Student: The target is the RNA methyltransferase At5g10620 from flowering plants (Mesangiospermae), possibly just one domain of it: MIISLSFNPFNTKTPTHPGRKCKYSGQAVRALPLRILTVGRRRSRGVQLLVEEYKDKLKHYCTVDDIQIRSNPKNSCDVKAQVEREDMAVMQHIRSEDWVVMLDEHGSDIESKQMAELLGDAGETGSSRLLFCIGGPYGHGPQLRDRANVTIRLSSLVLNHQIALIVLLEQLYRAWTILKGQNYHH

The starting binder is a nanobody: EVQLVESGGGVVQPGRSLRLSCAASGFTISSNAMHWVRQAPGKGLEWIGNINAYGFKVYNPSLKSLVTISRDDSTNTLYLQMNSLRAEDTAIYYCAKSRNPYLWFGRLGLLEYWGKGTLVTVSS

Structure prediction before any mutation:
């Protein structure tokens, strides 16, 4: 039985430039599909109008799949049970190949340039889908917390989930303008 | 000139914890993306997670509850804390440096420098 394979950790056939600079400005960047999951009540009309405006801006760079998971608030029901039901619903929209970014108030602070680098890295590595999760009023459940590849925070201020969605969309749009070397448009 | 030296492996009983170290020389780990990868006997490479130059930690979800990646910038050392070890965690554990210091995703083909590895054997 011949299974003793010699491992060579340097046997990667990387092509050319061993000192590649980490700049994406003005270079071709492959856009990965984005899925945005939000948990909560029906969006207010003003919020939905802004969501559509940002999705229109983003469609020139990448596909955006916007999934709203309705919170099912029973009258004074057990918060733990509500979070568990929301968690199960969120997991229905996540695939094994997704790179999952969980937005949480205890996550690591991310800057606009870092968001752009995240998007650029995803495009350079190929076929993954990026998935952003915004939880409901009681936060994320344990299955999503275990599944998430990274946890980030968009602001040191506490943001409700509908405002957090708008901030996320703004930062995704800004990240794309950074990647394409374009001026930000208001 | 770039060198990565893993240590802290050995034989441990199931259920125990173990911390691996990776001493780096020839570059500053806090300015780079650093990764942990393992290979069980007769198996392929399994990416565990990374910490990039910004300090963001990204994990393989199948291992996330078992491991914690950290670094000590003053000693230029990367760490892997492993808890509740099982027999299937028996593997050679490697630390690696990716070409892009800001790499967010664990892609084995993007890892340019590797250590020699340290063996962890989990057995009773």
């Amino acid at each position: 039985m011949i299974i003793s394979l010699s491992f060579n950790p340097f046997n990667t056939k990387t092509p050319t430039h061993p000192g590649r600079k980490c700049k994406y400005s003005g270079q071709a960047v492959r856009a990965l599909p984005l899925r945005i999951l939000t948990v909560g009540r029906r969006r207010s009309r003003g919020v939905q109008l802004l969501v559509e405006e940002y999705k229109d801006k983003l469609k020139h760079y990448c596909t955006v799949d916007d999934i709203q998971i309705r919170s099912n608030p029973k009258n004074s029901c057990d918060v733990k049970a509500q979070v568990e039901r929301e968690d199960m619903a969120v997991m229905q929209h996540i695939r094994s190949e997704d790179w999952v970014v969980m937005l949480d108030e205890h996550g690591s602070d991310i800057e606009s340039k870092q968001m752009a680098e995240l998007l650029g890295d995803a495009g350079e590595t190929g076929s993954s889908r990026l998935l952003f999760c915004i939880g409901g009023p009681y936060g994320h459940g344990p299955q999503l917390r275990d599944r998430a590849n990274v946890t980030i925070r968009l602001s040191s201020l506490v943001l409700n989930h509908q405002i957090a969605l708008i901030v996320l969309l703004e930062q995704l749009y800004r990240a794309w303008t950074i990647l394409k070397g374009q001026n930000y448009h208001h | 000139e770039v060198q990565l030296v893993e240590s802290g492996g050995g034989v441990v009983q199931p259920g125990r914890s173990l911390r691996l170290s990776c001493a780096a020389s020839g570059f500053t780990i806090s300015s780079n993306a650093m990764h942990w990868v393992r290979q069980a006997p007769g198996k392929g490479l399994e990416w565990i997670g990374n910490i990039n130059a910004y300090g963001f930690k990204v994990y393989n979800p199948s291992l996330k509850s078992l491991v914690t990646i950290s670094r000590d910038d003053s000693t230029n050392t990367l760490y892997l804390q492993m808890n509740s070890l099982r027999a299937e965690d028996t593997a050679i554990y490697y630390c690696a440096k990716s070409r892009n210091p800001y790499l967010w995703f664990g892609r084995l083909g993007l890892l340019e420098y590797w250590g020699k590895g340290t063996l962890v054997t989990v057995s009773s």

Where do they meet?

Tutor: With each chain numbered sequentially, not by an antibody scheme, the binder's CDR3 lies against a target helix bearing Gln114, Glu117, Leu118 and Asp121, and against Trp99 on a strand. CDR2 touches the same helix and extends to target Ile110, Asn149, Val150 and Ile152. The structures are predictions, and every change in binding is computed from them rather than measured.

Student: What does F105Y do in the binder's CDR3?

Tutor: Predicted binding is reduced. Phe105 rests against target Trp99, Asp121 and Ala122, whereas the tyrosine variant cannot be placed reliably. Tyrosine adds only a hydroxyl, so this spot may lack room or a partner for that polar group.

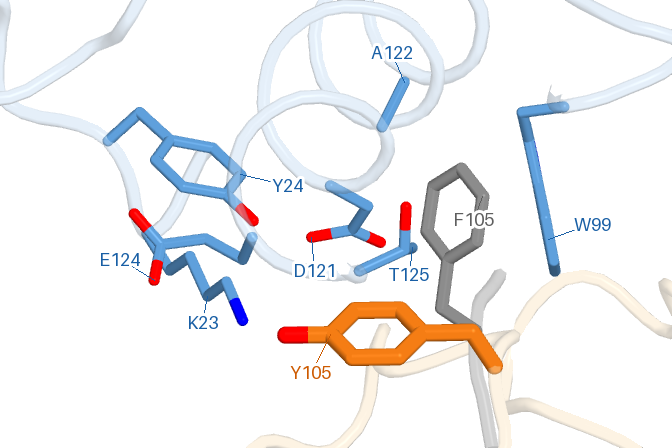
The F105Y swap, with the old side chain gray, the new one orange and target residues, including Trp99, Asp121 and Ala122, blue. Each close-up shows one of several predicted models, with close polar atoms joined by dashes; some don't hold up in repeat predictions, and the text doesn't count them.

Student: And lysine there, F105K?

Tutor: That also reduces predicted binding, and no dependable arrangement emerges. Lysine could in principle pair with target Asp121, but a flexible, charged chain is probably a poor substitute for a ring beside target Trp99.

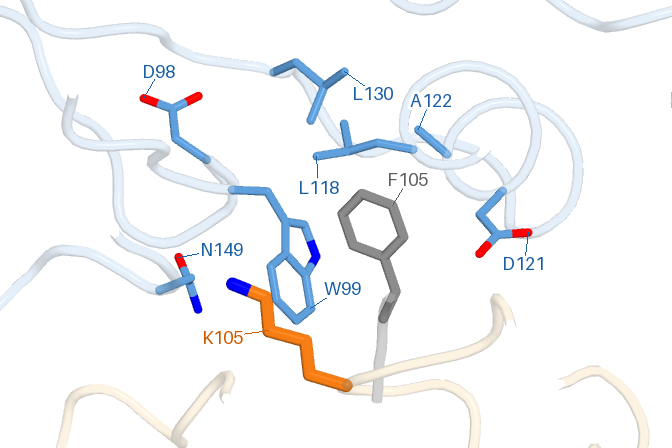
F105K laid onto the earlier pose, near target Trp99, Leu118 and Asp121.

Student: What about Y54L, in CDR2?

Tutor: Predicted binding is reduced, so the starting sequence remains the working design. Tyr54 lies against target Gln114 and Glu117 and hydrogen-bonds to the latter. The variant's placement is uncertain, but leucine has neither the flat ring nor the hydroxyl that seem to suit this polar patch.

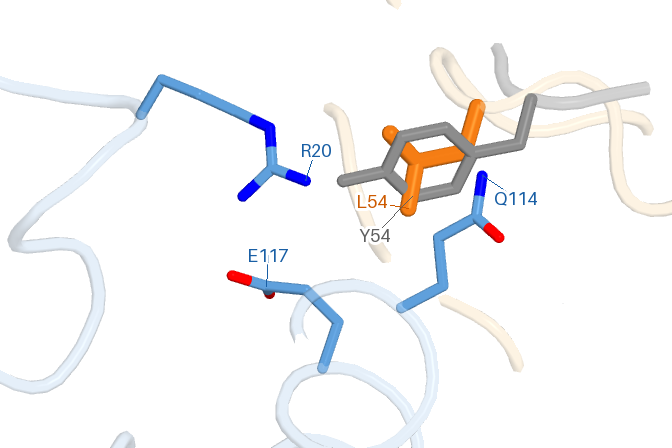
Y54L with target Arg20, Gln114 and Glu117.

Student: How does K57L, in the same loop, fare?

Tutor: It improves predicted binding and becomes the working design. Lysine and leucine both only graze target Asn149 and Val150. The binder shifts on the target, but the local contacts don't explain the gain.

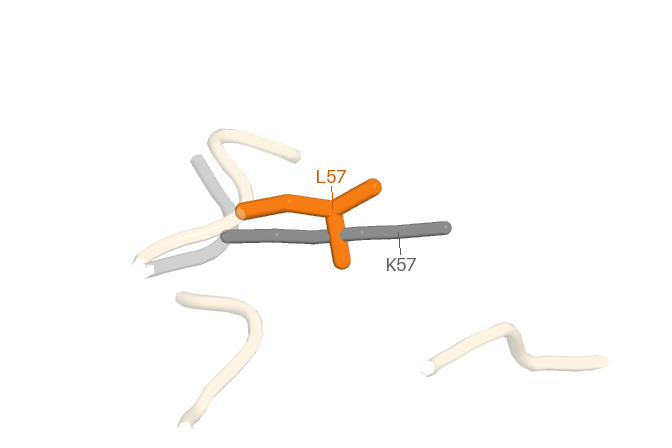
K57L, with no target residue close enough to draw.

Student: What happens with Y54R?

Tutor: Predicted binding is greatly reduced. Tyrosine's packing against target Gln114 and Glu117, and its hydrogen bond, give way to a complex with no settled geometry. Although arginine could complement the glutamate's charge, it lacks the aromatic ring, as leucine does, which suggests that shape matters here.

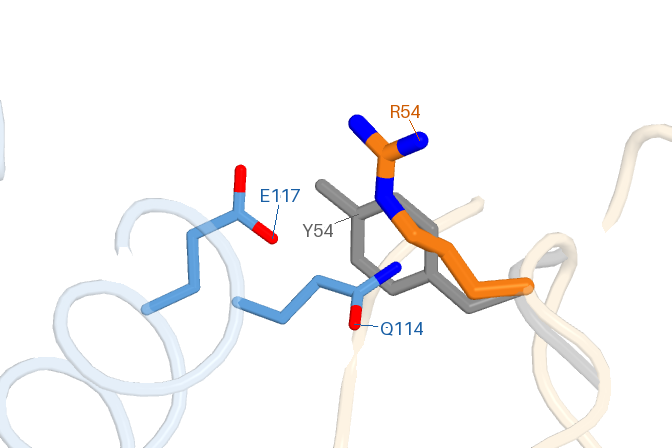
Y54R overlaid on the earlier pose, beside target Gln114 and Glu117.

Student: And W104I, in CDR3?

Tutor: This variant shows a large reduction in predicted binding. Trp104 spreads across target Ile110, Gln114, Glu117, Leu118 and Asp121, and its backbone hydrogen-bonds to that aspartate. With isoleucine, the model finds no trustworthy fit. A short, branched side chain may be unable to lie along the helix as a ring does.

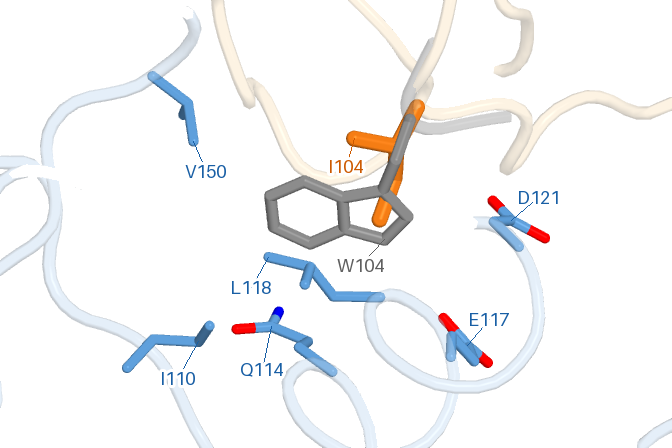
W104I laid onto the earlier pose, with target Ile110, Glu117, Leu118 and Asp121.

Student: What does F105N do next door?

Tutor: It sharply reduces predicted binding. In the working design Phe105 meets target Trp99, Asp121 and Thr125, while the variant has no reliable placement. A small polar amide probably cannot replace that broad nonpolar surface.

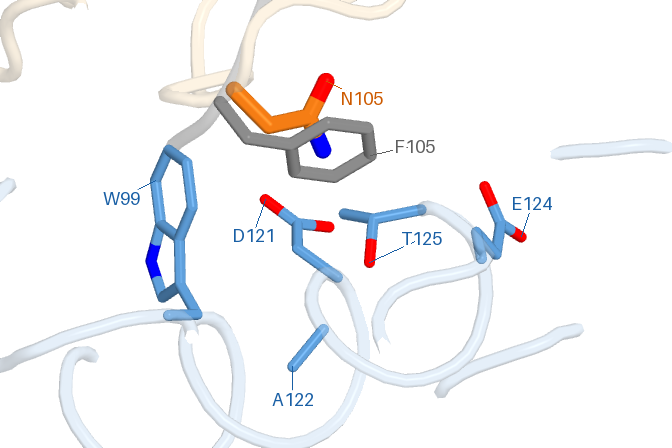
F105N on the earlier pose, near target Trp99, Asp121 and Thr125.

Student: Back at position 57, what about L57H?

Tutor: Predicted binding is essentially unchanged, and Leu57 stays. Histidine brushes target Asn149 and Val150 just as lightly. Elsewhere, a salt bridge between binder Arg107 and target Glu124 disappears, apparently at little cost.

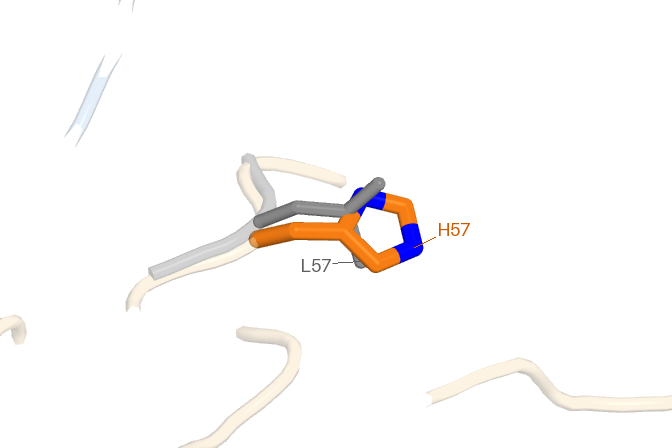
L57H, with no target residue within drawing range.

Student: How does F105T compare with the working design?

Tutor: Predicted binding is much reduced. The ring that sits against target Trp99, Asp121 and Thr125 is gone, and no convincing pose results. Threonine is short and partly polar, so it likely leaves that surface poorly covered.

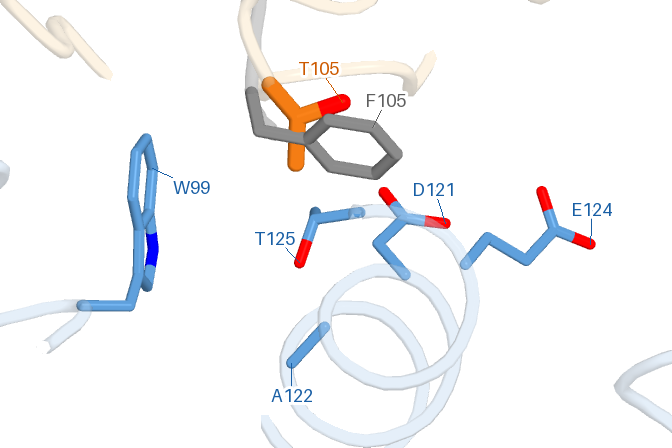
F105T superimposed on the earlier pose, with target Trp99, Asp121 and Thr125.

Student: And W104F?

Tutor: Predicted binding is improved, and the swap joins K57L in the working design. Phe104 gives up tryptophan's reach to target Ile110 and Gln114, but keeps the packing on Glu117 and Leu118 and the backbone hydrogen bond to Asp121. The binder also resettles. Its Phe105 now reaches target Leu118 and makes a backbone hydrogen bond to Asp121, which also gains a salt bridge from binder Arg107. Some contacts go, including that of binder Val58 with target Trp99. Given the isoleucine result, a plausible reading is that this position needs a flat ring, and the smaller one lets its neighbor seat better.

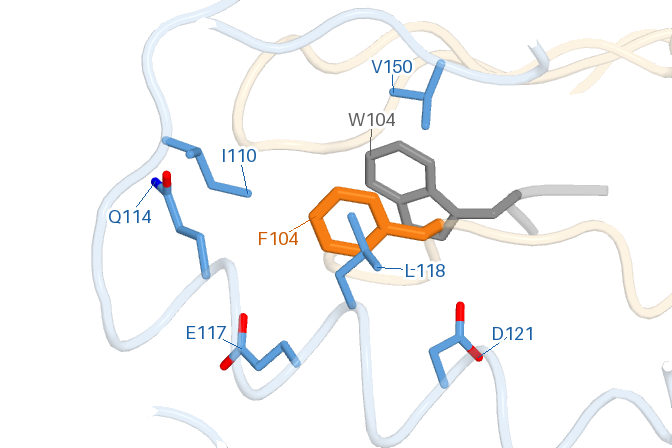
W104F among target Ile110, Gln114, Glu117, Leu118 and Asp121.

Student: What does Y59L do in CDR2?

Tutor: It reduces predicted binding. Tyr59 hydrogen-bonds through its backbone to target Asn149, whereas Leu59, in a shifted pose, hardly reaches that residue. Leucine has the same backbone atoms, so the tyrosine side chain may help hold them in position.

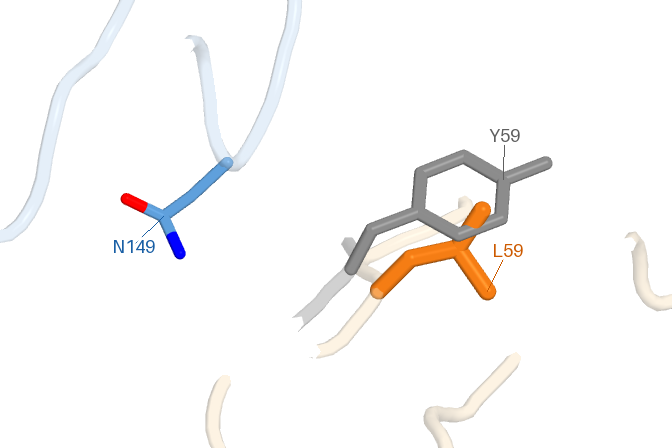
Y59L beside target Asn149.

Student: And R99T, in the binder's CDR3?

Tutor: Predicted binding stays about level, so the swap isn't kept. Neither arginine nor threonine makes lasting contact with the target here, which fits the lack of effect.

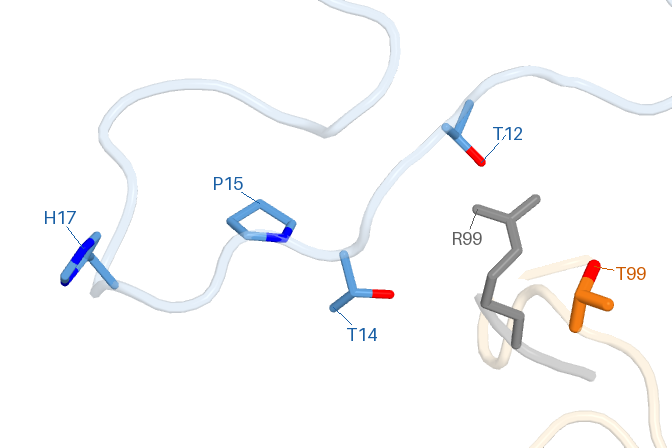
R99T with target Thr12, Thr14, Pro15 and His17.

Student: What about R107I?

Tutor: Again predicted binding is about unchanged, and Arg107 remains. Arginine forms salt bridges with target Asp121 and Glu124; isoleucine instead leans on Glu124 and Thr125 as the binder moves. Either the new packing compensates, or those bridges contribute little, as is common for charge pairs exposed to water.

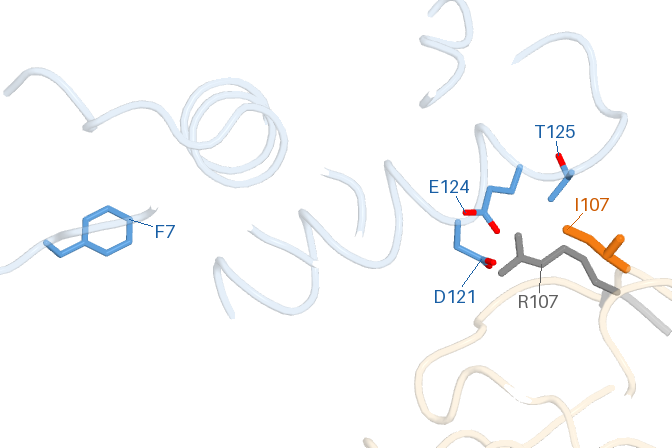
R107I near target Asp121, Glu124 and Thr125.

Student: How does F105N fare now that Phe104 is its neighbor?

Tutor: Predicted binding is greatly reduced in this setting too. Phe105 here nestles among target Trp99, Leu118, Asp121, Ala122 and Thr125, with its backbone bonded to Asp121. Asparagine leaves the placement uncertain, supporting the idea of a site that favors a large nonpolar group.

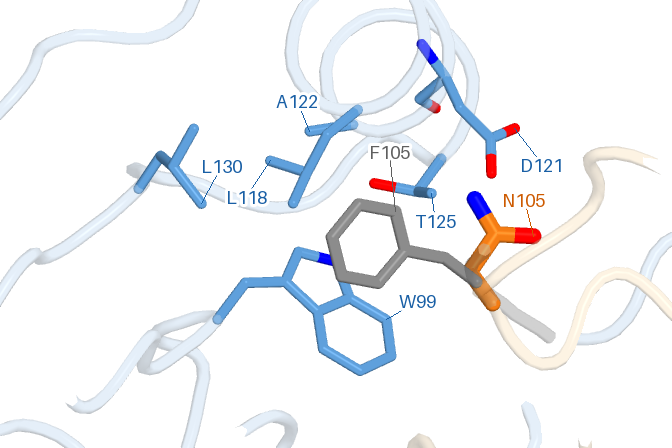
F105N laid onto the earlier pose, among target Trp99, Leu118, Ala122 and Thr125.

Student: What happens with F56S, in CDR2?

Tutor: A large reduction in predicted binding follows. Phe56 spans target Ser108, Ile110, Gln114 and Ile152, where a loop, a helix and a strand come together. The serine variant has no well-defined pose, probably because so small and polar a residue cannot cover the isoleucines.

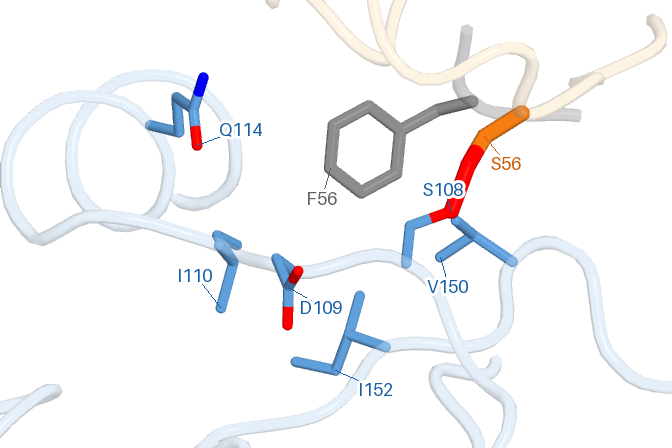
F56S with target Ser108, Ile110, Gln114 and Ile152.

Student: And L108N, in the binder's CDR3?

Tutor: Predicted binding is strongly reduced. Leu108 only skims target Ser4, and asparagine has no persistent contact, so direct contacts don't account for so large an effect. The pose moves, however, and binder Phe105 loses its backbone hydrogen bond to target Asp121. The leucine may support the shape of CDR3.

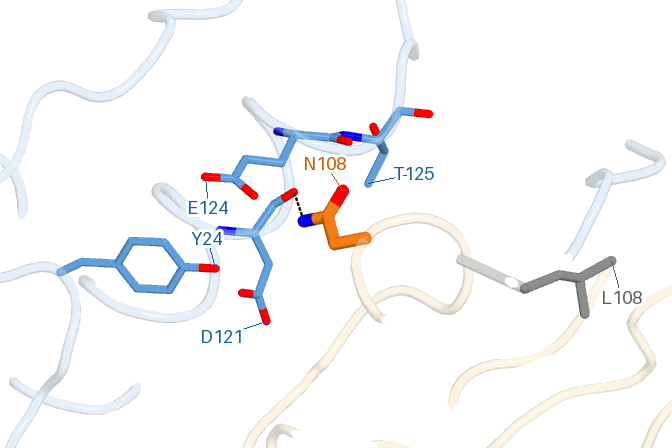
L108N, with the old binder laid onto the new pose, near target Tyr24, Asp121, Glu124 and Thr125.

Student: What does Y102N do in that loop?

Tutor: It reduces predicted binding. Tyr102 lightly touches target Glu117, and asparagine lightly touches Glu117 and Asp121. Binder Val58 and Phe104 gain some packing, but target Asp121 loses its hydrogen bond from the backbone of binder Phe105 and its salt bridge with binder Arg107. The cost may again be indirect, through how the loop sits.

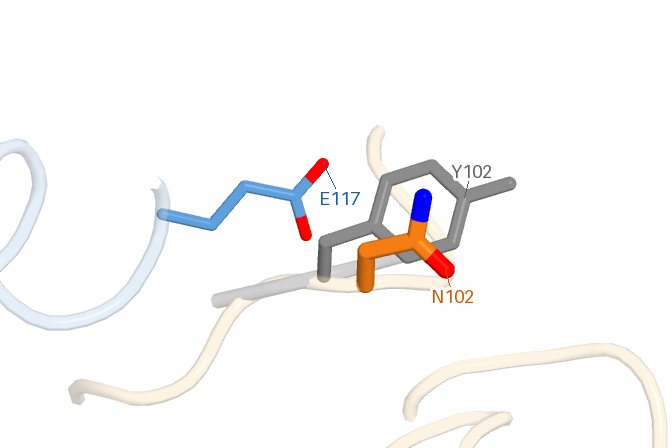
Y102N beside target Glu117.

Student: And the adjacent swap, L103R?

Tutor: Predicted binding is greatly improved, and this variant becomes the working design. Leu103 simply rests against target Asp121. Arg103 keeps that contact, reaches Thr125 and forms salt bridges with Asp121 and Glu124, so a long, positive side chain appears to suit this acidic face of the helix. As the pose adjusts, binder Tyr102 settles against target Glu117 and binder Leu110 against Glu124, while binder Arg107 loses its bridge to Asp121 and its packing on Glu124. Position 103 may be the better place from which to meet those acids.

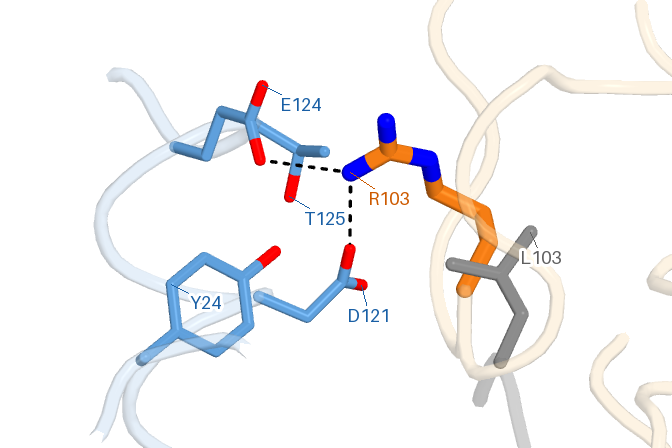
L103R with target Tyr24, Asp121, Glu124 and Thr125.

Student: Which design comes out best overall?

Tutor: The one carrying K57L/L103R/W104F. Its predicted binding is greatly improved over the start, and its interface is modelled with confidence.

Its sequence is: EVQLVESGGGVVQPGRSLRLSCAASGFTISSNAMHWVRQAPGKGLEWIGNINAYGFLVYNPSLKSLVTISRDDSTNTLYLQMNSLRAEDTAIYYCAKSRNPYRFFGRLGLLEYWGKGTLVTVSS

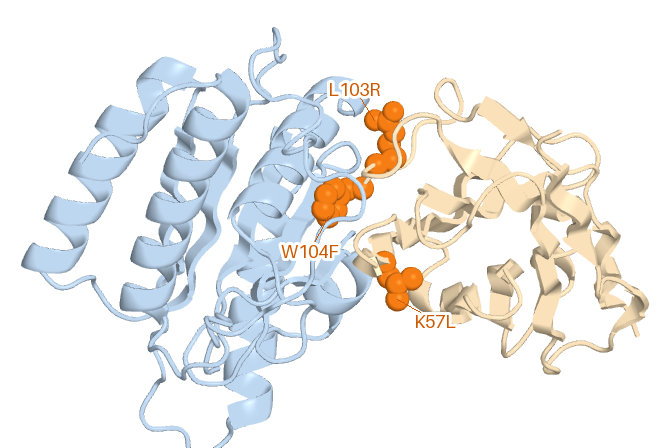
The whole final complex, with the target pale blue, the binder pale orange and the side chains of K57L/L103R/W104F as orange spheres.

Student: So what does this target want from a binder?

Tutor: The predictions favor aromatic rings on its nonpolar patches, with a positive charge at their acidic edge. In CDR3, that means Phe105 against target Trp99 and Leu118, Phe104 rather than tryptophan or isoleucine along the helix, and Arg103 facing target Asp121 and Glu124. In CDR2, they favor Tyr54 by target Gln114 and Glu117, Phe56 over target Ile110 and Ile152, and Tyr59 with its backbone paired to target Asn149. Leucine is preferred to lysine at binder position 57, with histidine about as good, while positions 99 and 107 tolerate the swaps tried.

They weigh against making binder positions 56 or 105 smaller and polar, adding even a hydroxyl at 105, or trading the rings at 54 and 105 for a positive charge just because an acid is near. They also favor keeping binder Tyr102 and Leu108 over asparagine, since residues with little direct contact may still hold the binding loop in place.